Nanobody substitutions against an anti-sigma factor antagonist

The target was an anti-sigma factor antagonist from Planctomycetota.

Target sequence: MGSLTLTTRTEGNAVILTASGDVDLSGSPLLRQELKKHAGKKIVVDLSAVPYMDSSGLATLVEAMQTSRKGGGQLFLCALGDRVRSIFSIAKLESVFKIVPSVEAALAG

Starting nanobody, numbered sequentially along the chain: QVQLVESGGGSVQAGGSLRLSCAASGSTSSIFNMGWYRQAPGKQRELVAAIFSNGNTHYADFVKGRFTISRDNAKNTVYLQMNSLKPEDTAVYYCKASTVRRGPVITLRSYWGQGTQVTVSS

Here is the predicted structure of the unmutated complex.
Amino acid sequence: MGSLTLTTRTEGNAVILTASGDVDLSGSPLLRQELKKHAGKKIVVDLSAVPYMDSSGLATLVEAMQTSRKGGGQLFLCALGDRVRSIFSIAKLESVFKIVPSVEAALAG
Amino acid sequence: QVQLVESGGGSVQAGGSLRLSCAASGSTSSIFNMGWYRQAPGKQRELVAAIFSNGNTHYADFVKGRFTISRDNAKNTVYLQMNSLKPEDTAVYYCKASTVRRGPVITLRSYWGQGTQVTVSS
Repeated sequence: MGSLTLTTRTEGNAVILTASGDVDLSGSPLLRQELKKHAGKKIVVDLSAVPYMDSSGLATLVEAMQTSRKGGGQLFLCALGDRVRSIFSIAKLESVFKIVPSVEAALAG
Repeated sequence: QVQLVESGGGSVQAGGSLRLSCAASGSTSSIFNMGWYRQAPGKQRELVAAIFSNGNTHYADFVKGRFTISRDNAKNTVYLQMNSLKPEDTAVYYCKASTVRRGPVITLRSYWGQGTQVTVSS
């Protein structure tokens, strides 16, 4: 069963978190922990290898986005697959995130 | 608040079928997602299937076409048709509904049913 794997790298002043696997009830705590480590920075979450996300995952990203707004950081989400993008749209959360097609686009922002 | 009531669980022999139902009541208009999870003794609760308000569905890999999730919007009810059941499908099956409320603070909440036992004998 594919648990969530996260890798982290730095490019300039940005921290890039690359997620692989489902961001669900079991995987969300790992994502939350990593996002908290980099609060206040420019964070780019690469979701290209995330086939599914549930409400636990959405809540984690909403928490990080709201923390970013209060604290002067930035949060970008990039490379959402169609299924994950649709989940954001159904929840009416697509417009509240900075969603871009690639890490390169997030770094330019 | 959302309340969820599962039904349809029981015992069957391997190869058999069961149909689970989950009726939602309360503030159901904010539900964007409903789904089924299962938990066997000593294991973590895992996703089985989900259906979204636009009709899109998602299945865990272990389902392999054996289960079908569907929804009756008029009754705020989701169903899980489980065919070709195996002993490893034995678990308590839980219905979950997810809501989102947008305001100054965006709030996501999950609601769970009480669970219904599914037992598959070899």

All structures and outcomes here were predicted computationally, and none was tested by experiment.

1. N33->S + I106->M. In the binder's CDR1, N33 only grazed target Y52, while I106 in CDR3 lay against target V62, L93 and V96 and hydrogen-bonded through its backbone to Q66. Predicted affinity decreased sharply, and the starting design remained the baseline. The variant could not be placed reliably, leaving no contacts to explain the loss or to single out either substitution.

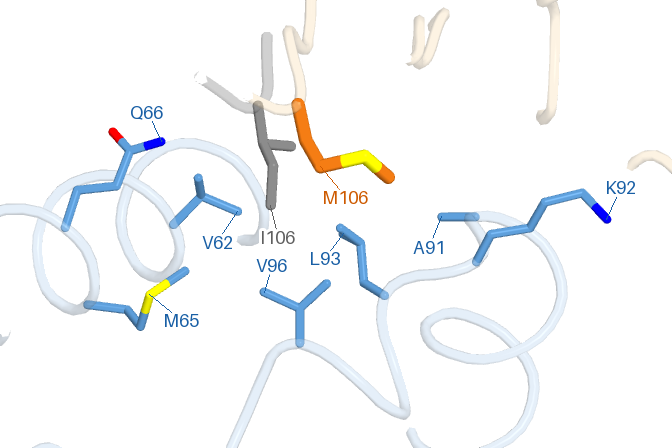
I106->M near target V62, L93 and V96, with the old side chain gray, the new one orange and target residues blue. Each close-up shows one of several predicted models, with close polar atoms joined by dashes; the text goes by what most predictions agree on, which may be fewer bonds.

2. N33->I + R109->N. N33 had only its glancing contact with target Y52, and R109 in CDR3 had no consistent partner. The modelled interaction got stronger, and both substitutions entered the baseline. I33 packed against target I87, while N109 made no lasting contact. Binder R102 also reached target L93, although the K96 salt bridge to target D54 and the S110 hydrogen bond to target S55 disappeared. Added hydrophobic packing may have outweighed those losses.

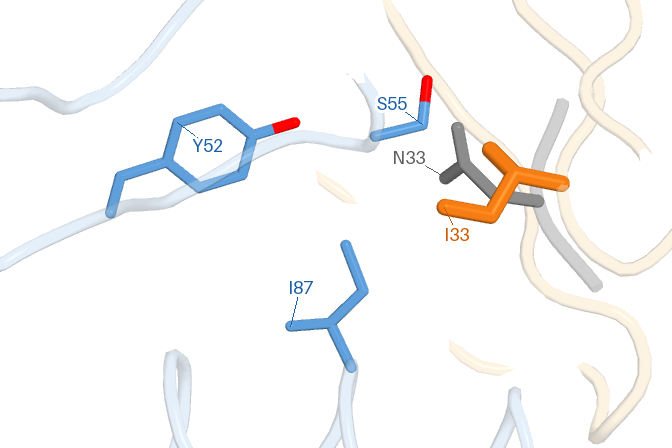
N33->I beside target Y52, S55 and I87.

3. S98->D + V100->L. Within CDR3, S98 hydrogen-bonded to target S55 and V100 rested on target A91. The pair was computed to be strongly unfavorable and was dropped. D98 kept the bond and packed against target S55, but L100 lay on target L93 instead of A91. Binder I33 lost target I87, and R102 lost target L93, suggesting that the altered loop disturbed the wider fit.

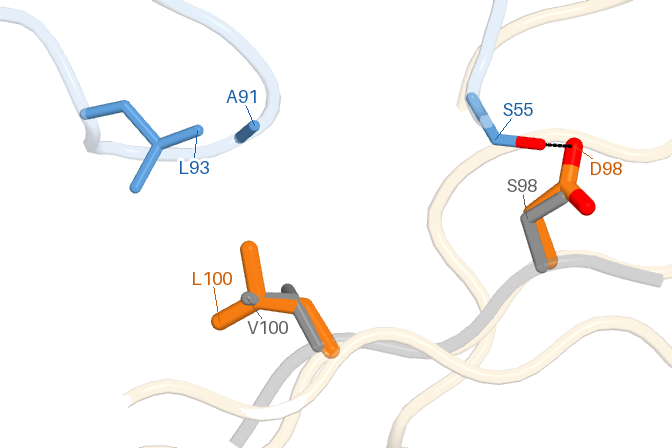
S98->D + V100->L with target S55, A91 and L93.

4. F32->W + V100->F + R102->W. F32 in CDR1 sat against target L58, I90 and A91, and V100 shared the contact with A91. R102 in CDR3 touched target K92 and L93 and hydrogen-bonded to the K92 backbone. The modelled interaction became much weaker, leaving the baseline unchanged. No dependable binding arrangement emerged; three larger aromatic side chains may have crowded this patch.

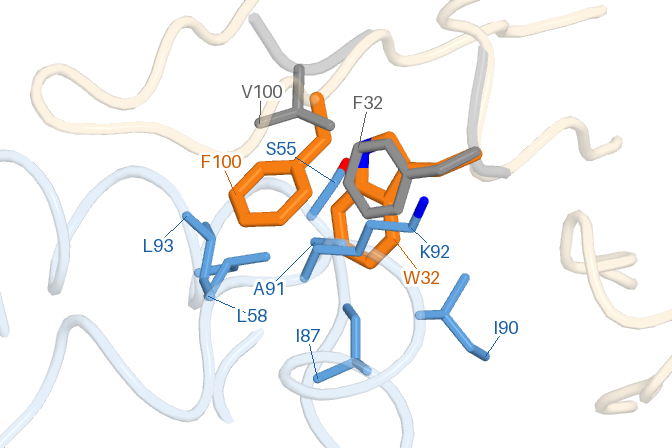
F32->W + V100->F overlaid on the baseline pose, near target L58, I90, A91 and L93.

5. F32->Y + I33->N + V105->N. F32 contacted target L58, I90 and A91, I33 met target I87, and V105 in CDR3 brushed target Q66. A large decrease in predicted affinity ruled this variant out. Y32 retained target L58 and A91 but lost I90, N33 had no stable partner, and N105 stayed peripheral. Placing more polar groups against the two target isoleucines probably cost hydrophobic packing.

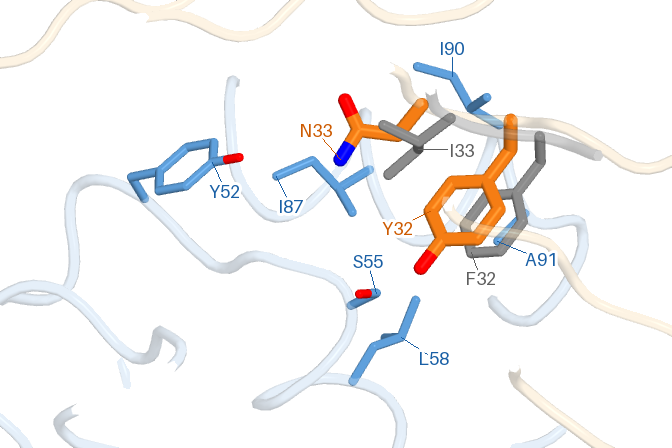
F32->Y + I33->N facing target L58, I87, I90 and A91.

6. F32->Y + S98->Y. F32 occupied the target's L58, I90 and A91 patch, and S98 bonded to target S55. This combination was computed to be highly unfavorable, so the baseline stood. The variant's placement was too uncertain to assign contacts. A hydroxyl in a nonpolar patch, or a large ring in the space of a serine, could have been responsible.

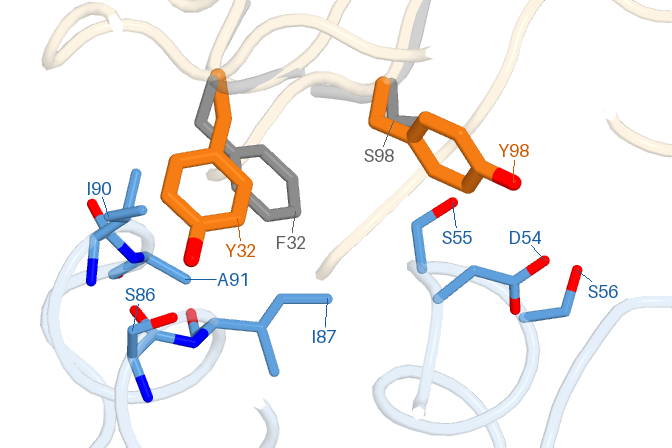
F32->Y + S98->Y superimposed on the baseline pose, with target S55, I87, I90 and A91.

7. F52->L + S98->P + L108->W. F52 in CDR2 leaned on target I90, S98 bonded to target S55, and L108 in CDR3 covered target L58, A59 and V62. Predicted affinity fell steeply, and nothing was kept. Without a credible complex, the cause remained open. Proline removes a hydroxyl and constrains the backbone, and tryptophan may have been too bulky against the target helix.

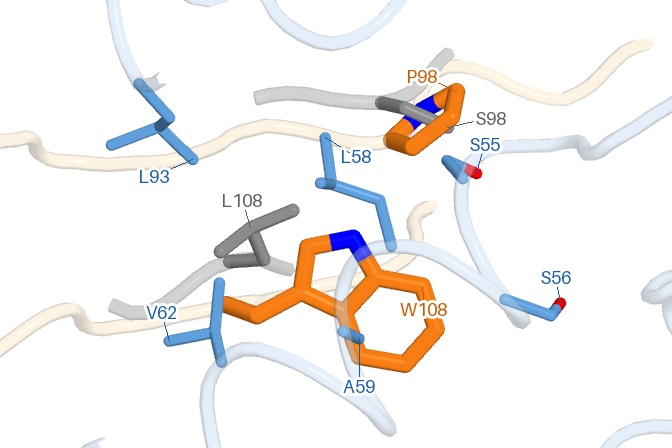
S98->P + L108->W laid onto the baseline pose, beside target S55, L58, A59 and V62.

8. F32->G + F52->V + V100->S. Between them, the original side chains covered target L58, I90 and A91. The modelled interaction got far weaker, and the baseline was retained. The binder found no well-defined position, plausibly because shrinking all three residues removed too much nonpolar surface.

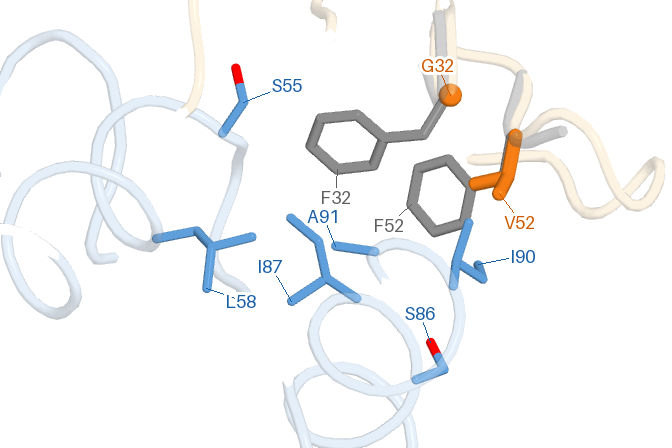
F32->G + F52->V mapped onto the baseline pose, near target L58, I87, I90 and A91.

9. S98->D + S110->L. S98 hydrogen-bonded to target S55, which S110 in CDR3 only skimmed. Predicted affinity increased, making this the new baseline. D98 packed against target S55 and bonded to both its side chain and backbone, despite the nearby negative charge of target D54. L110 made only light contacts. Binder F32, I33 and A50 gained packing with target S55, D54 and Y52, respectively, while a few contacts elsewhere lapsed. The added hydrogen bonding may have offset the repulsion. Since variant 3 also carried D98, its loss probably reflected L100 or the absence of L110.

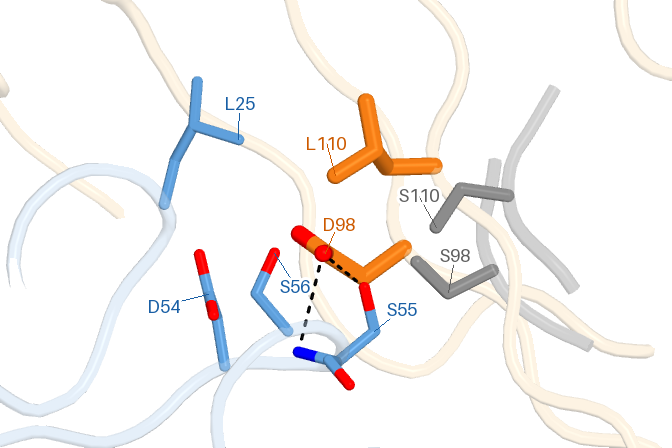
S98->D + S110->L alongside target L25, D54, S55 and S56.

10. N54->D + R102->A. N54 in CDR2 touched target I90, and R102 lay along target K92, bonding to its backbone. Predicted affinity was essentially unchanged, and the variant was not adopted. Binder D54 kept the packing and added a hydrogen bond to target S86, whereas A102 scarcely reached the target. A gain and a loss may have cancelled, or neither mattered much.

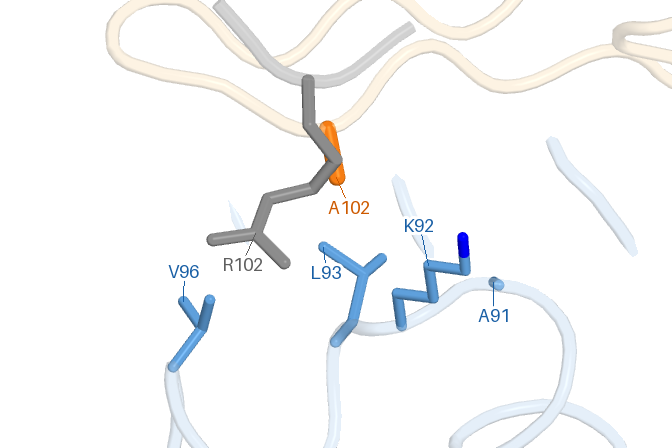
R102->A next to target A91, K92 and L93.

11. S53->K + H58->N + L110->V. In CDR2, S53 grazed target I90 and H58 rested against target P51 and Y52; L110 lightly touched target L25, S55 and S56. The set was computed to be markedly unfavorable and was discarded. K53 packed against target I90, N58 bonded to target R83 but lost P51, and V110 no longer reached target L25. Losing the ring at position 58, or adding positive charge near the helix bearing target R83, might have outweighed the new contacts.

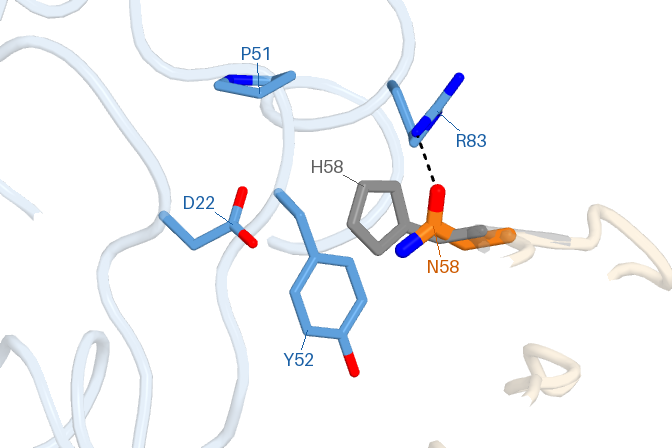
H58->N among target D22, P51, Y52 and R83.

12. F52->H + I106->N. F52 packed against target Y52, I87 and I90, and I106 against target V62, L93 and V96. The modelled interaction weakened greatly, so the baseline held. H52 kept both isoleucines but lost target Y52. N106 gave up its packing and bonded to the target K92 backbone, while R102 lost its own bond there. Both sites appeared to suit nonpolar side chains, although their effects were not separated.

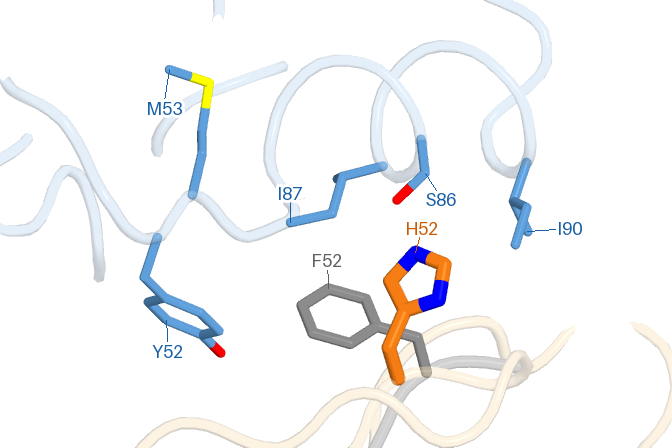
F52->H against target Y52, I87 and I90.

13. I106->R + L110->Q. I106 covered target V62, L93 and V96, while L110 sat loosely by target L25, S55 and S56. Predicted affinity dropped substantially, and neither substitution was carried forward. R106 retained only L93 of that target patch and replaced R102 in bonding to the target K92 backbone. Q110 hydrogen-bonded to target D54, S55 and S56. Polar groups must shed water to form such bonds, which may explain why they did not repay the lost packing.

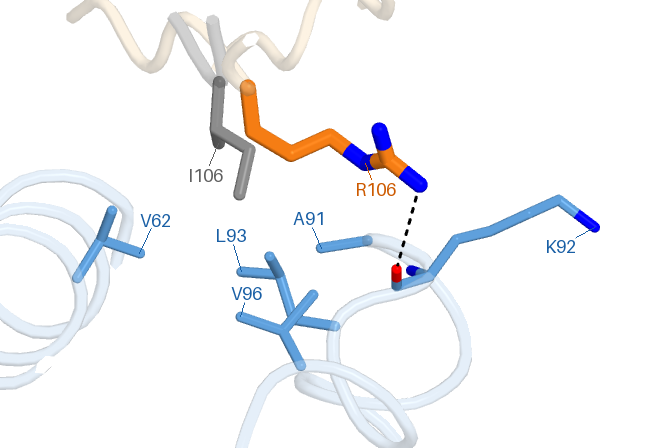
I106->R with target V62, K92, L93 and V96.

14. D98->E + L108->S. D98 bonded to the side chain and backbone of target S55, and L108 lay across target S55, L58 and A59. The changes were computed to be very unfavorable, and the baseline stayed. No trustworthy complex was obtained. The longer glutamate may have misplaced its carboxylate, and serine probably could not replace leucine's hydrophobic surface.

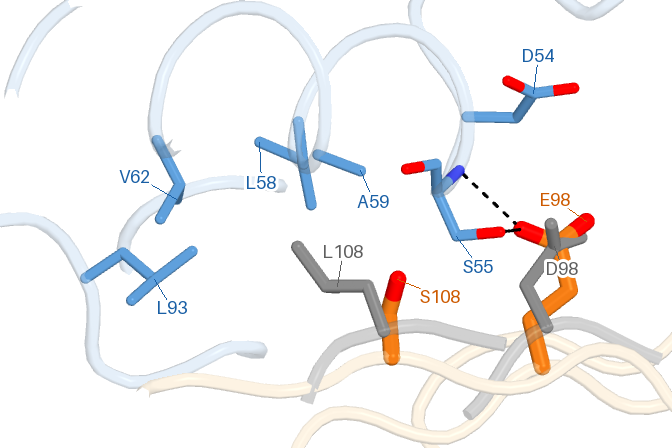
D98->E + L108->S near target D54, S55, L58 and A59.

15. N54->D + H58->Y + N109->E. N54 touched target I90, H58 met target P51 and Y52, and the N109 backbone by now bonded to target S55. The modelled interaction strengthened, and all three joined the baseline. Binder D54 added a hydrogen bond to target S86, and E109 preserved the backbone bond. Y58 kept the histidine's partners, packed against target D22 and R83, and hydrogen-bonded to D22; F52 also reached target R83. Tyrosine's larger ring and hydroxyl offered a plausible explanation, though no variant isolated that substitution.

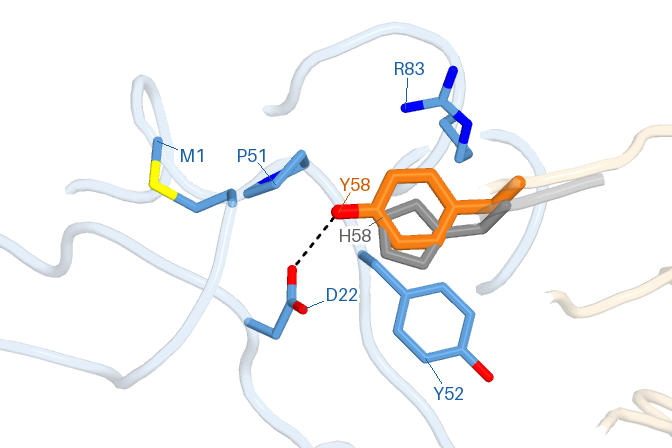
H58->Y beside target D22, P51, Y52 and R83.

16. F32->W + I33->Y + F52->Y. F32 contacted target S55, L58, I90 and A91; I33 met target Y52, D54 and I87; and F52 touched target Y52, R83, I87 and I90. Predicted affinity decreased by a wide margin, and the baseline was kept. W32 spread over more of the target. Y33 bonded to target Y52 but lost I87, and binder Y52 bonded to the target M53 backbone but lost target Y52 and R83. The Y58 bond to target D22 also vanished, so the extra bulk may have displaced neighboring contacts.

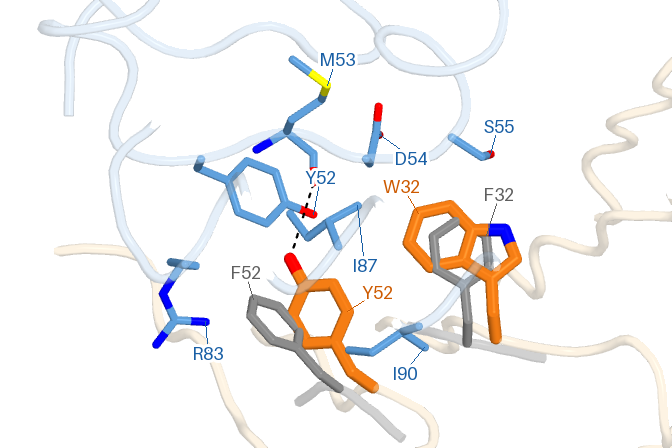
F32->W + F52->Y with target Y52, M53, I87 and I90.

Variant 15 was the best design overall, with a far stronger predicted interaction than the start. It carried N33->I + N54->D + H58->Y + S98->D + R109->E + S110->L.

Final sequence: QVQLVESGGGSVQAGGSLRLSCAASGSTSSIFIMGWYRQAPGKQRELVAAIFSDGNTYYADFVKGRFTISRDNAKNTVYLQMNSLKPEDTAVYYCKADTVRRGPVITLELYWGQGTQVTVSS

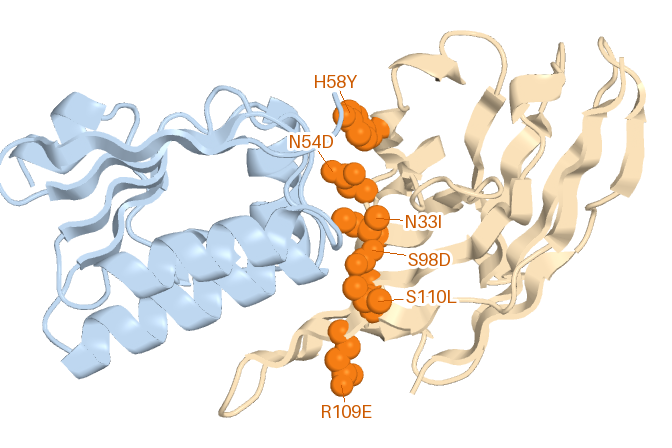
The final complex, with the target pale blue, the binder pale orange and side chains that differ from the start as orange spheres.

The predictions favored a hydrophobic center, with binder F32, I33 and F52 covering target Y52, L58, I87, I90 and A91. Beside it, medium-sized aliphatic side chains suited CDR3: V100 on target A91, I106 on target L93 and V96, and L108 on target L58 and A59. Around this center, the favored design placed tyrosine at 58 against target D22, aspartate at 54 against target S86 and aspartate at 98 against target S55, with binder K96 forming a salt bridge to target D54. It also kept leucine at 110, though contacts did not explain its role.

Because substitutions always came in groups, these preferences remained inferences. The predictions argued against combinations that added aromatic bulk to the center, stripped its side chains away, or put polar residues at binder positions 32, 52, 106 or 108, even when new hydrogen bonds formed.